# Fitting an antibody around a tryptophan on a Prunus DUF7086 protein

A tryptophan sat in a loop just short of the end of the target, a DUF7086 domain-containing protein from Prunus. In the starting model, both chains of an antibody variable fragment (Fv) gathered around its ring, while the heavy chain also reached across the neighbouring helices. All structures and outcomes here came from computer prediction, and none was tested in an experiment.

The target sequence, possibly one domain of the full protein: MLKQRKPEYIEAPFPWAAPKRATVHSLEYLHSNRIGTISGLVQCQKCDESYEISYDLRQKFTEIASYISEHKSSMHDRAPTVWMNPALPDCKHCDQRNCMKPVISKKRSINWLFLFLGQMLGCCQTSELKYFCKHTKNHRTGAKDRVLHLTYLGIYKQLAPHWTP

The starting antibody: VH: QVQLVQSGAEVKKPGSSVKVSCKASGGSETFILSALSWVRQAPGQGLEWMGGIALWLELLNYAQKFQGRVTITADESTSTAYMELSSLRSEDTAVYYCARRSLYDNKIVWGQGTTVTVSS VL: DIQMTQSPSSVSTSVGDRVTITCRASQDISDGRAWYQQKPGKAPKLLIYDETTLASGVPSRFSGSGSGTDFTLTISTLQPEDFATYYCQQYKGVVMTFGGGTKVDIK

Structure prediction before any mutation:
């Protein structure tokens, strides 16, 4: 029975992921290792075309940090509507808008930083967000909006551990 | 270990401006991950925060007392921050310090200080 | 806005004495708190950051404590080199807030 004790280290699924479950490298590590572009797979919900899109780490983190700084006190520990119902990219292959859904893999291989930067963590199932909370020692109980809020702030803290929003 | 080296002492007339530089060197951290603050100390007085800039986050704040007179900038290519104070008065006579914090630790490093004397 | 109330403003004391300096923040919204020592003509020297962490090279006779809005610097056995002015600080983002200072003088 393999679920009794999980290995401490895992093979990092992405260059920006630490070799530990639900863990991304800090901004210092990412910058020092010249990781400034974060990519992930998306798939059109209409035409099924899949391709990689990329985010500029600095630009996207700055957008989220500003949002959290401005709105955190009004969130009351629950994700706002824009996080719960993410805006999705348009398909470059067909005429559909708001249709490129992130490809979300098995829990230990979720591209957390990509989803965070794209503000697409709301595309995760509640069980996937609770997996994040479990392995980052956050509360795992509650509705999706609470665990989504914890996941956003948890990834923020991993990126900038001494800089509270 | 990061070191901060500031520009030399200045003597200024009332109504003029002063621009103080703060060059960062050493350490493994990059300058862009810095939060750099400017703090002054008038003779016999305490420490007074004037403003600061977090380069990577593009955050810039000024203390309300100095709003409109202080301008804080940075040049990433030279790892140098600047503070410019305009419309100088005699009560602006002080030592001006830069202080650095980063996104990943709270160990604050100070420059050696720059004496600015405002007199006619 | 956040205010830092530091007390006492001065203390006259002797080598070997215990010195306690307190600081109160008007709000508990900080990224952390620090203590500095400053001697005339010198930049402030970091003693303690994140409430209790000794900066590199700072003797163990210095200690920090406190939580919430109340913080204390203690010098357990004052040495001749410890006569200086001490400042508390709270930092949040780029903002630094300082206490008014405590001058520790020889009696």
């Amino acid at each position: 029975m393999l679920k009794q004790r999980k290995p401490e280290y895992i093979e990092a699924p992405f260059p920006w992921a630490a070799p530990k479950r639900a863990t991304v490298h800090s901004l210092e590590y990412l910058h020092s290792n010249r990781i400034g572009t974060i990519s992930g797979l998306v798939q059109c919900q209409k035409c099924d075309e899949s391709y990689e899109i990329s985010y500029d780490l600095r630009q996207k983190f700055t957008e989220i940090a500003s949002y959290i700084s401005e709105h955190k006190s009004s969130m009351h520990d629950r994700a706002p509507t824009v996080w719960m119902n993410p805006a999705l990219p348009d398909c470059k292959h067909c005429d559909q808008r708001n249709c490129m859904k992130p490809v979300i893999s098995k829990k230990r291989s979720i591209n957390w930083l990509f989803l965070f930067l794209g503000q697409m963590l709301g595309c995760c199932q509640t069980s996937e967000l609770k997996y994040f909370c479990k392995h980052t020692k956050n509360h795992r109980t509650g509705a999706k909006d609470r665990v989504l809020h914890l996941t956003y702030l948890g990834i923020y803290k991993q990126l900038a551990p001494h800089w509270t929003p | 270990q990061v070191q901060l080296v500031q520009s030399g002492a200045e003597v200024k007339k009332p109504g003029s401006s002063v621009k103080v530089s703060c060059k960062a060197s050493g350490g493994s951290e990059t300058f862009i991950l810095s939060a750099l603050s400017w703090v002054r100390q008038a003779p016999g007085q305490g420490l007074e925060w004037m403003g600061g800039i977090a380069l990577w986050l593009e955050l810039l704040n000024y203390a309300q007392k100095f709003q409109g007179r202080v301008t804080i900038t940075a040049d990433e290519s030279t790892s140098t921050a600047y503070m410019e104070l305009s419309s100088l008065r005699s009560e602006d006579t002080a030592v001006y310090y830069c202080a650095r914090r980063s996104l990943y630790d709270n160990k604050i490093v100070w420059g050696q200080g720059t004496t600015v004397t405002v007199s006619s | 806005d956040i205010q830092m109330t530091q007390s006492p403003s001065s203390v006259s004391t002797s080598v070997g004495d215990r010195v306690t300096i307190t600081c109160r923040a008007s709000q508990d919204i900080s990224d952390g708190r620090a203590w500095y020592q400053q001697k005339p003509g010198k930049a402030p020297k970091l003693l303690i950051y994140d409430e209790t962490t000794l900066a590199s090279g700072v003797p163990s006779r210095f200690s920090g404590s406190g939580s919430g809005t109340d913080f204390t610097l203690t010098i357990s056995t004052l040495q001749p080199e410890d006569f200086a002015t001490y400042y508390c600080q709270q930092y949040k983002g780029v903002v630094m807030t300082f206490g008014g200072g405590t001058k520790v003088d020889i009696k």

Residues are numbered sequentially along each chain, rather than by an antibody numbering scheme. In each round, a script made one mutation in the template, meaning the best design so far.

## Round 1: heavy-chain Leu33→Phe

Heavy-chain Leu33→Phe, in CDR-H1, was predicted to be tolerated without benefit. The leucine had rested against target Glu28 and His31. The larger ring kept His31 but traded Glu28 for Leu27, and the backbone of heavy-chain Trp56 lost its hydrogen bond to target Thr62. Either hydrophobic side chain seemed to fit, and the template stayed unchanged.

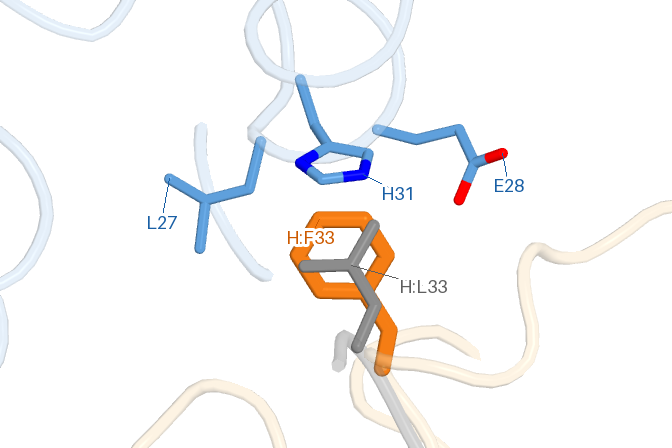
Heavy-chain Leu33→Phe, with the old side chain in gray, the new one in orange, and target Leu27, Glu28 and His31 in blue. Dashes in these pictures mark polar contacts in a single prediction; the text counts only contacts that most of the models share.

## Round 2: heavy-chain Tyr104→Asp

In CDR-H3, heavy-chain Tyr104→Asp was predicted to stabilize the complex, and it entered the template. The tyrosine had leaned on target Glu28 and made a backbone hydrogen bond to target His162. Aspartate lost that bond and placed its negative charge beside that of Glu28.

Elsewhere, light-chain Asp31 gained contact with target His162, while heavy-chain Trp56 lost its backbone bond to target Thr62. Lost bonds and neighbouring like charges usually carry a cost, so these contacts did not readily explain the gain.

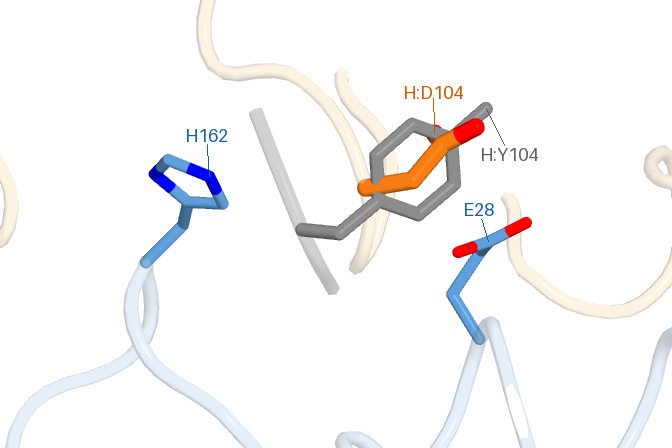
Heavy-chain Tyr104→Asp, shown with target Glu28 and His162.

## Round 3: light-chain Gly93→Glu

Light-chain Gly93→Glu, in CDR-L3, was expected to reduce affinity sharply and was discarded. Glycine had only grazed target Trp163, and glutamate found no lasting partner. Light-chain Asp31 lost its packing against target His162 and Trp163, and heavy-chain Trp56 came away from target Phe61. Losses on both chains suggested that the longer, charged side chain had shifted how the antibody sat.

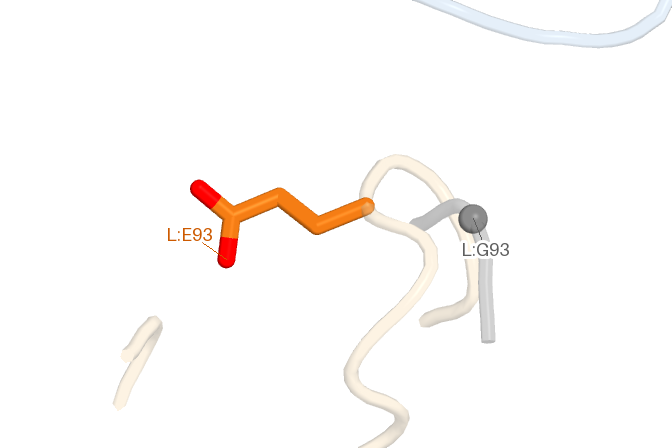
Light-chain Gly93→Glu, with the previous antibody superimposed on the new pose.

## Round 4: heavy-chain Asn106→Pro

Predicted stability hardly moved with heavy-chain Asn106→Pro in CDR-H3, so the template kept asparagine. Both residues lay against target His162. Heavy-chain Thr30 newly touched target Glu28, heavy-chain Leu103 bonded backbone to backbone with target His162, and heavy-chain Asp104 hydrogen-bonded to target Ser26. These additions brought no clear advantage.

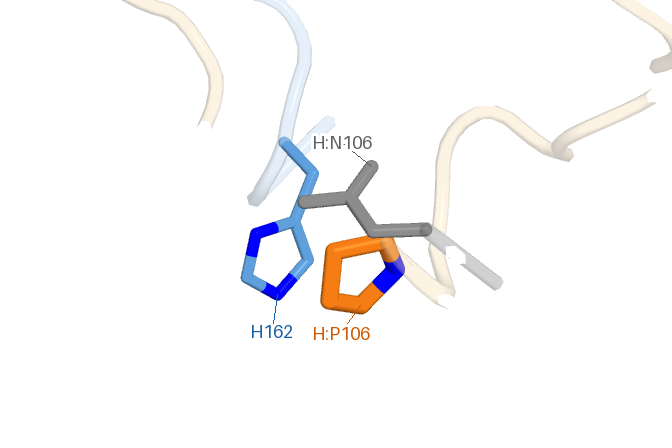
Heavy-chain Asn106→Pro beside target His162.

## Round 5: light-chain Gly93→Ile

Light-chain Gly93→Ile was predicted to be damaging and was not kept. Isoleucine settled against target Trp163, which glycine had hardly reached, so the contacts alone did not account for the result. With both a charged and a hydrophobic replacement disfavored, this part of CDR-L3 may have depended on glycine's small size or backbone freedom.

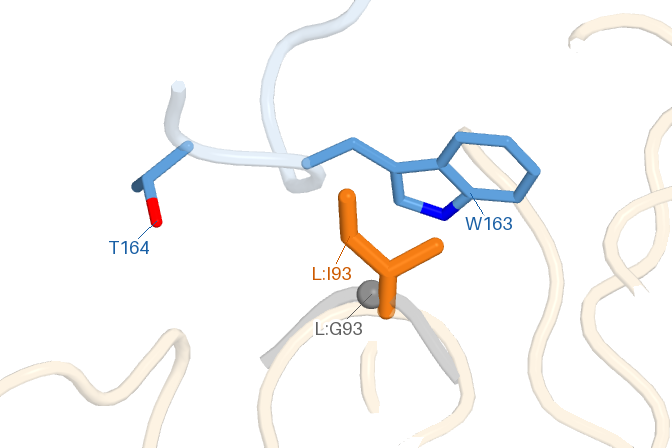
Light-chain Gly93→Ile, shown with target Trp163 and Thr164.

## Round 6: heavy-chain Leu103→Ile

The CDR-H3 mutation heavy-chain Leu103→Ile was predicted to destabilize the complex, and leucine stayed. Isoleucine preserved the contacts with target Leu27 and Trp163 and added Ala160, while heavy-chain Glu29 gained a salt bridge to target Arg34. None of this pointed to a penalty. Isoleucine branches closer to the backbone than leucine, which may have strained the loop.

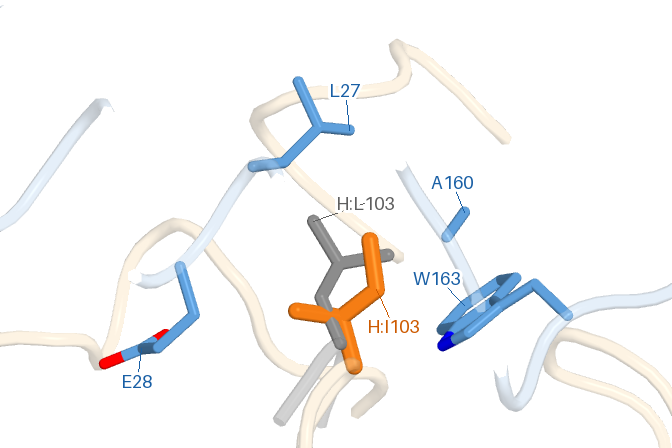
Heavy-chain Leu103→Ile among target Leu27, Glu28, Ala160 and Trp163.

## Round 7: heavy-chain Leu59→Asn

Heavy-chain Leu59→Asn, in CDR-H2, was expected to leave affinity about the same. Leucine had brushed target Trp163, and the polar asparagine made no consistent contact. The position appeared too peripheral for this swap to matter, and the template was left alone.

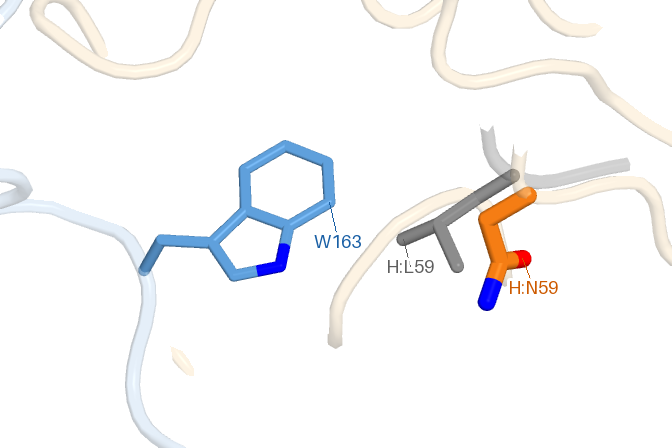
Heavy-chain Leu59→Asn, shown with target Trp163.

## Round 8: light-chain Asp31→Ile

In CDR-L1, light-chain Asp31→Ile was predicted to be severely damaging and was rejected. Aspartate had nestled against target His162 and Trp163 while hydrogen-bonding to the backbone and side chain of Thr164. Isoleucine, whose side chain cannot make such bonds, only skimmed Thr164. Light-chain Lys92 also lost its bonds to the backbone of target Thr164 and Pro165. The aspartate therefore seemed to anchor a polar network holding the target's tail.

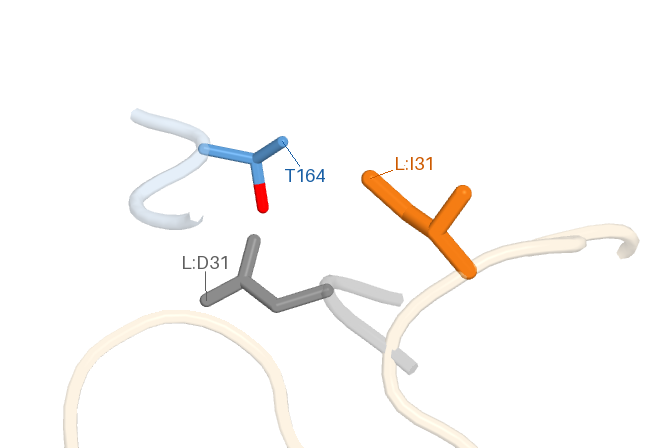
Light-chain Asp31→Ile near target Thr164, with the previous antibody superimposed on the new pose.

## Round 9: heavy-chain Trp56→Phe

Heavy-chain Trp56→Phe, in CDR-H2, was predicted to be roughly neutral, leaving the template as it was. Tryptophan had covered target Leu27, Leu57, Arg58 and Phe61, with its backbone bonded to Arg58. Phenylalanine gave up only target Leu57 and added a backbone hydrogen bond to target Thr62. Heavy-chain Leu103 also gained a backbone bond to target His162. A smaller aromatic ring was apparently enough for this helical patch.

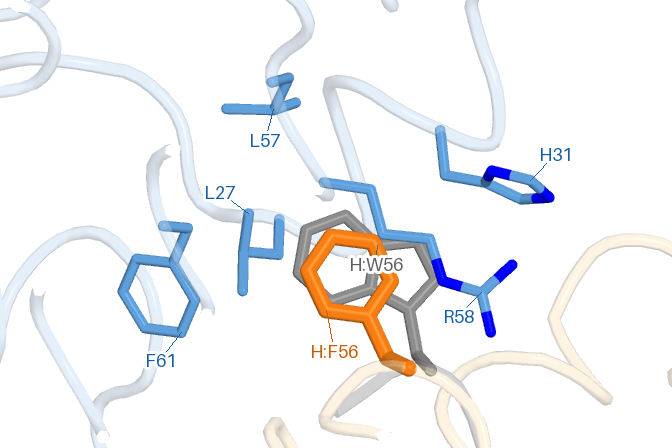
Heavy-chain Trp56→Phe among target Leu27, His31, Leu57, Arg58 and Phe61.

## Round 10: heavy-chain Ser102→Ala

Reduced affinity was expected from heavy-chain Ser102→Ala in CDR-H3, so serine remained. Both residues made only glancing contact with target Trp163, although heavy-chain Glu29 lost a backbone hydrogen bond to target His31. The direct contacts offered no explanation. Perhaps the serine hydroxyl had helped to shape its own loop.

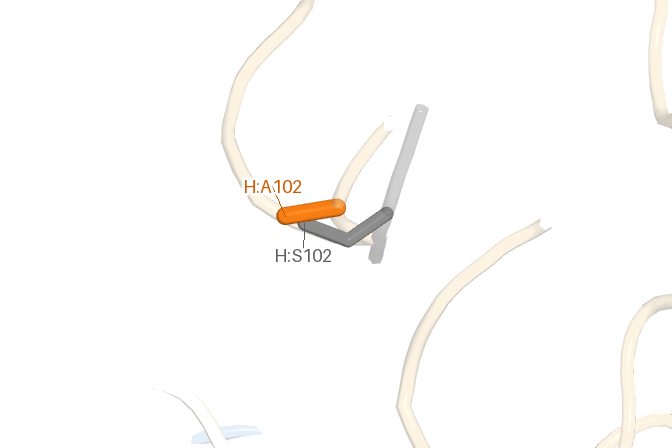
A close view of heavy-chain Ser102→Ala.

## Round 11: heavy-chain Asp104→Asn

Heavy-chain Asp104→Asn was predicted to destabilize the complex and was dropped. The neutral amide still lay against target Glu28 and removed the pairing of like charges, while heavy-chain Glu29 lost its backbone bond to target His31. Aspartate had now outdone both tyrosine and a near twin in shape. Its charge thus seemed useful in CDR-H3, for reasons the contacts did not reveal.

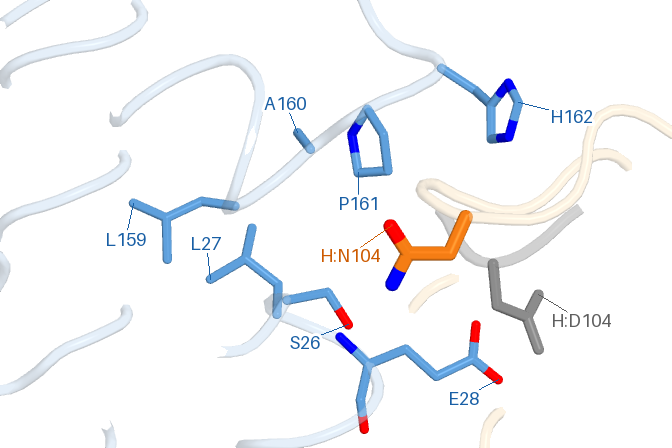
Heavy-chain Asp104→Asn, shown with target Ser26 to Glu28 and Leu159 to His162.

## Round 12: heavy-chain Arg101→Tyr

Heavy-chain Arg101→Tyr, also in CDR-H3, was expected to reduce affinity greatly, and the template retained arginine. That side chain had lain against target Trp163 and hydrogen-bonded to the backbone of target His162. Tyrosine sustained neither interaction. Arginine's flexible stem and flat, positive tip suit both aromatic rings and backbone carbonyls, a combination that the rigid tyrosine probably could not supply.

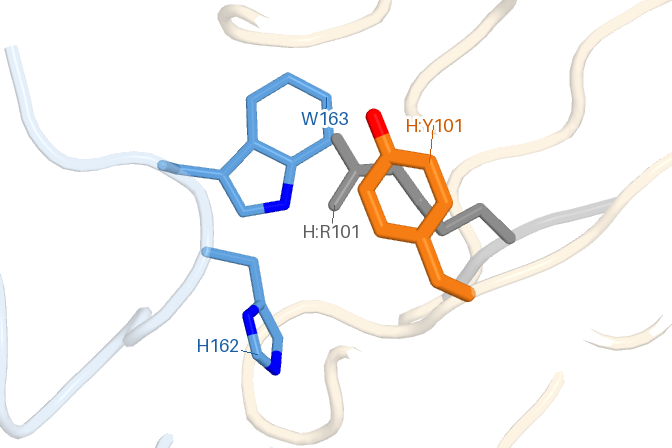
Heavy-chain Arg101→Tyr, shown with target His162 and Trp163.

## Round 13: heavy-chain Trp56→Tyr

Heavy-chain Trp56→Tyr, in CDR-H2, was expected to enhance affinity and was carried forward. Like tryptophan, tyrosine met target Leu27, Arg58 and Phe61 and bonded through its backbone to Arg58. It let go of target Leu57 but reached target His31, adding side-chain hydrogen bonds to His31 and the Arg58 backbone, plus a backbone bond to target Thr62.

Salt bridges formed from heavy-chain Glu29 to target Arg34 and from heavy-chain framework Glu76 to target Arg58. Heavy-chain Leu33 gained target Leu27, while heavy-chain Glu29 and Ile32 lost contacts with target His31. Since phenylalanine had made little difference, the tyrosine hydroxyl was the likely source of the gain.

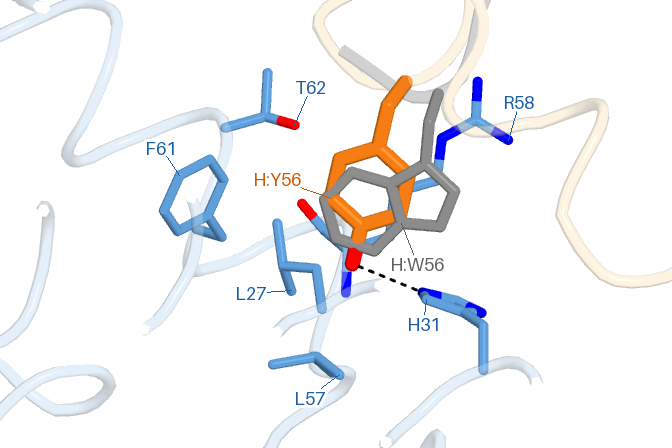
Heavy-chain Trp56→Tyr among target Leu27, His31, Leu57, Arg58, Phe61 and Thr62.

## Round 14: light-chain Val94→Tyr

A less stable complex was predicted for light-chain Val94→Tyr in CDR-L3, and it was set aside. Valine had lightly touched target Trp163, whereas tyrosine held no regular contact. Heavy-chain Leu103 gained target Leu27, but light-chain Asp31 and Lys92 both lost hydrogen bonds to target Thr164. The bulky ring may have disturbed the light chain's grip on the tail.

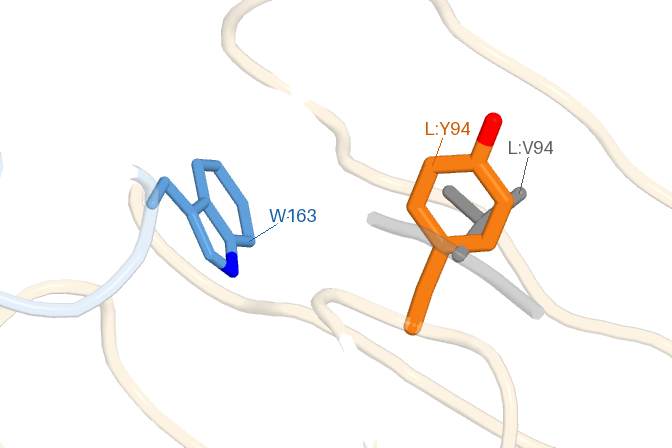
Light-chain Val94→Tyr, shown with target Trp163.

## Round 15: heavy-chain Leu57→Met

Heavy-chain Leu57→Met, in CDR-H2, was predicted to be tolerated but no better, so it was not adopted. Methionine bridged target Phe61 and Trp163 as leucine had, and also reached target Thr62. Either hydrophobic side chain appeared able to span the gap between helix and tail.

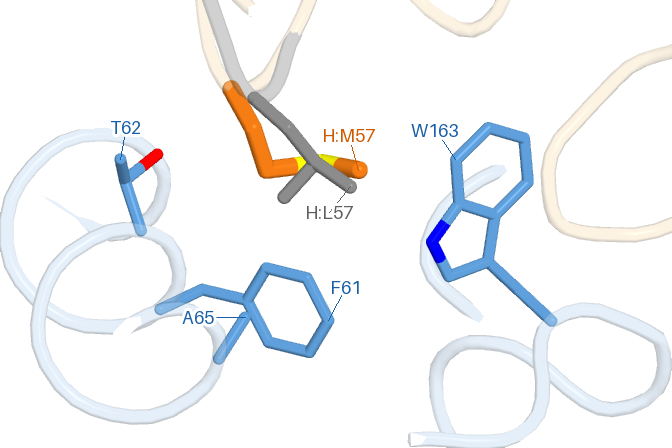
Heavy-chain Leu57→Met among target Phe61, Thr62, Ala65 and Trp163.

## Round 16: heavy-chain Asn106→Pro

Tried on the updated template, heavy-chain Asn106→Pro was predicted to be advantageous and was kept. Asparagine had by now been both touching and hydrogen-bonding to target His162. Proline retained only the packing, so the contacts did not explain the benefit.

Proline restricts the backbone and may have steadied CDR-H3. Yet it had been neutral in round 4, when the template differed only at heavy-chain position 56, so any such benefit seemed to depend on the tyrosine there.

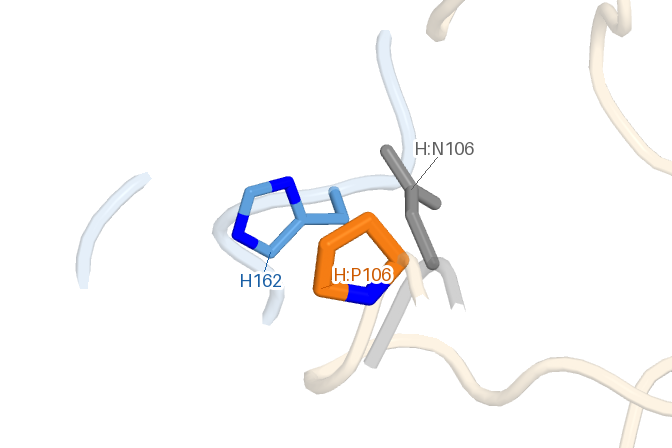
Heavy-chain Asn106→Pro, shown with target His162.

## The resulting design

The best design combined heavy-chain Trp56→Tyr, Tyr104→Asp and Asn106→Pro with the original light chain. Together, these mutations were predicted to stabilize the complex greatly relative to the start, and the interface was modelled with confidence.

The final antibody: VH: QVQLVQSGAEVKKPGSSVKVSCKASGGSETFILSALSWVRQAPGQGLEWMGGIALYLELLNYAQKFQGRVTITADESTSTAYMELSSLRSEDTAVYYCARRSLDDPKIVWGQGTTVTVSS VL: DIQMTQSPSSVSTSVGDRVTITCRASQDISDGRAWYQQKPGKAPKLLIYDETTLASGVPSRFSGSGSGTDFTLTISTLQPEDFATYYCQQYKGVVMTFGGGTKVDIK

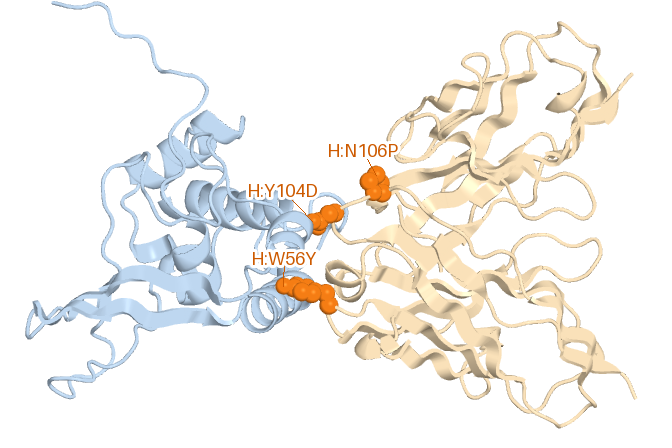
The whole final complex, with the target in pale blue, the antibody in pale orange and the side chains that differ from the start as orange spheres.

## What this target wants from a binder

At the target's tail, the predictions favored surrounding Trp163 while hydrogen-bonding to the residues on either side. Heavy-chain Arg101 and light-chain Asp31 each did both jobs, and light-chain Lys92 added bonds to target Thr164 and Pro165. Hydrophobic cover came from leucine or methionine at heavy-chain position 57 and from leucine, in preference to isoleucine, at heavy-chain position 103.

On the helices, the predictions favored an aromatic ring with a hydrogen-bonding tip, tyrosine, at heavy-chain position 56. In the final model, heavy-chain Glu29 paired with target Arg34, and heavy-chain Glu58 and Glu76 with target Arg58. CDR-H3 did best with heavy-chain Ser102, Asp104 and, once Tyr56 was present, Pro106.

The predictions argued against adding bulk at light-chain Gly93 or Val94, and against neutralizing heavy-chain Asp104 merely because it sat near another acid. The largest predicted penalties came from putting glutamate at light-chain position 93 and from replacing the charged residues that held the tail, heavy-chain Arg101 and light-chain Asp31.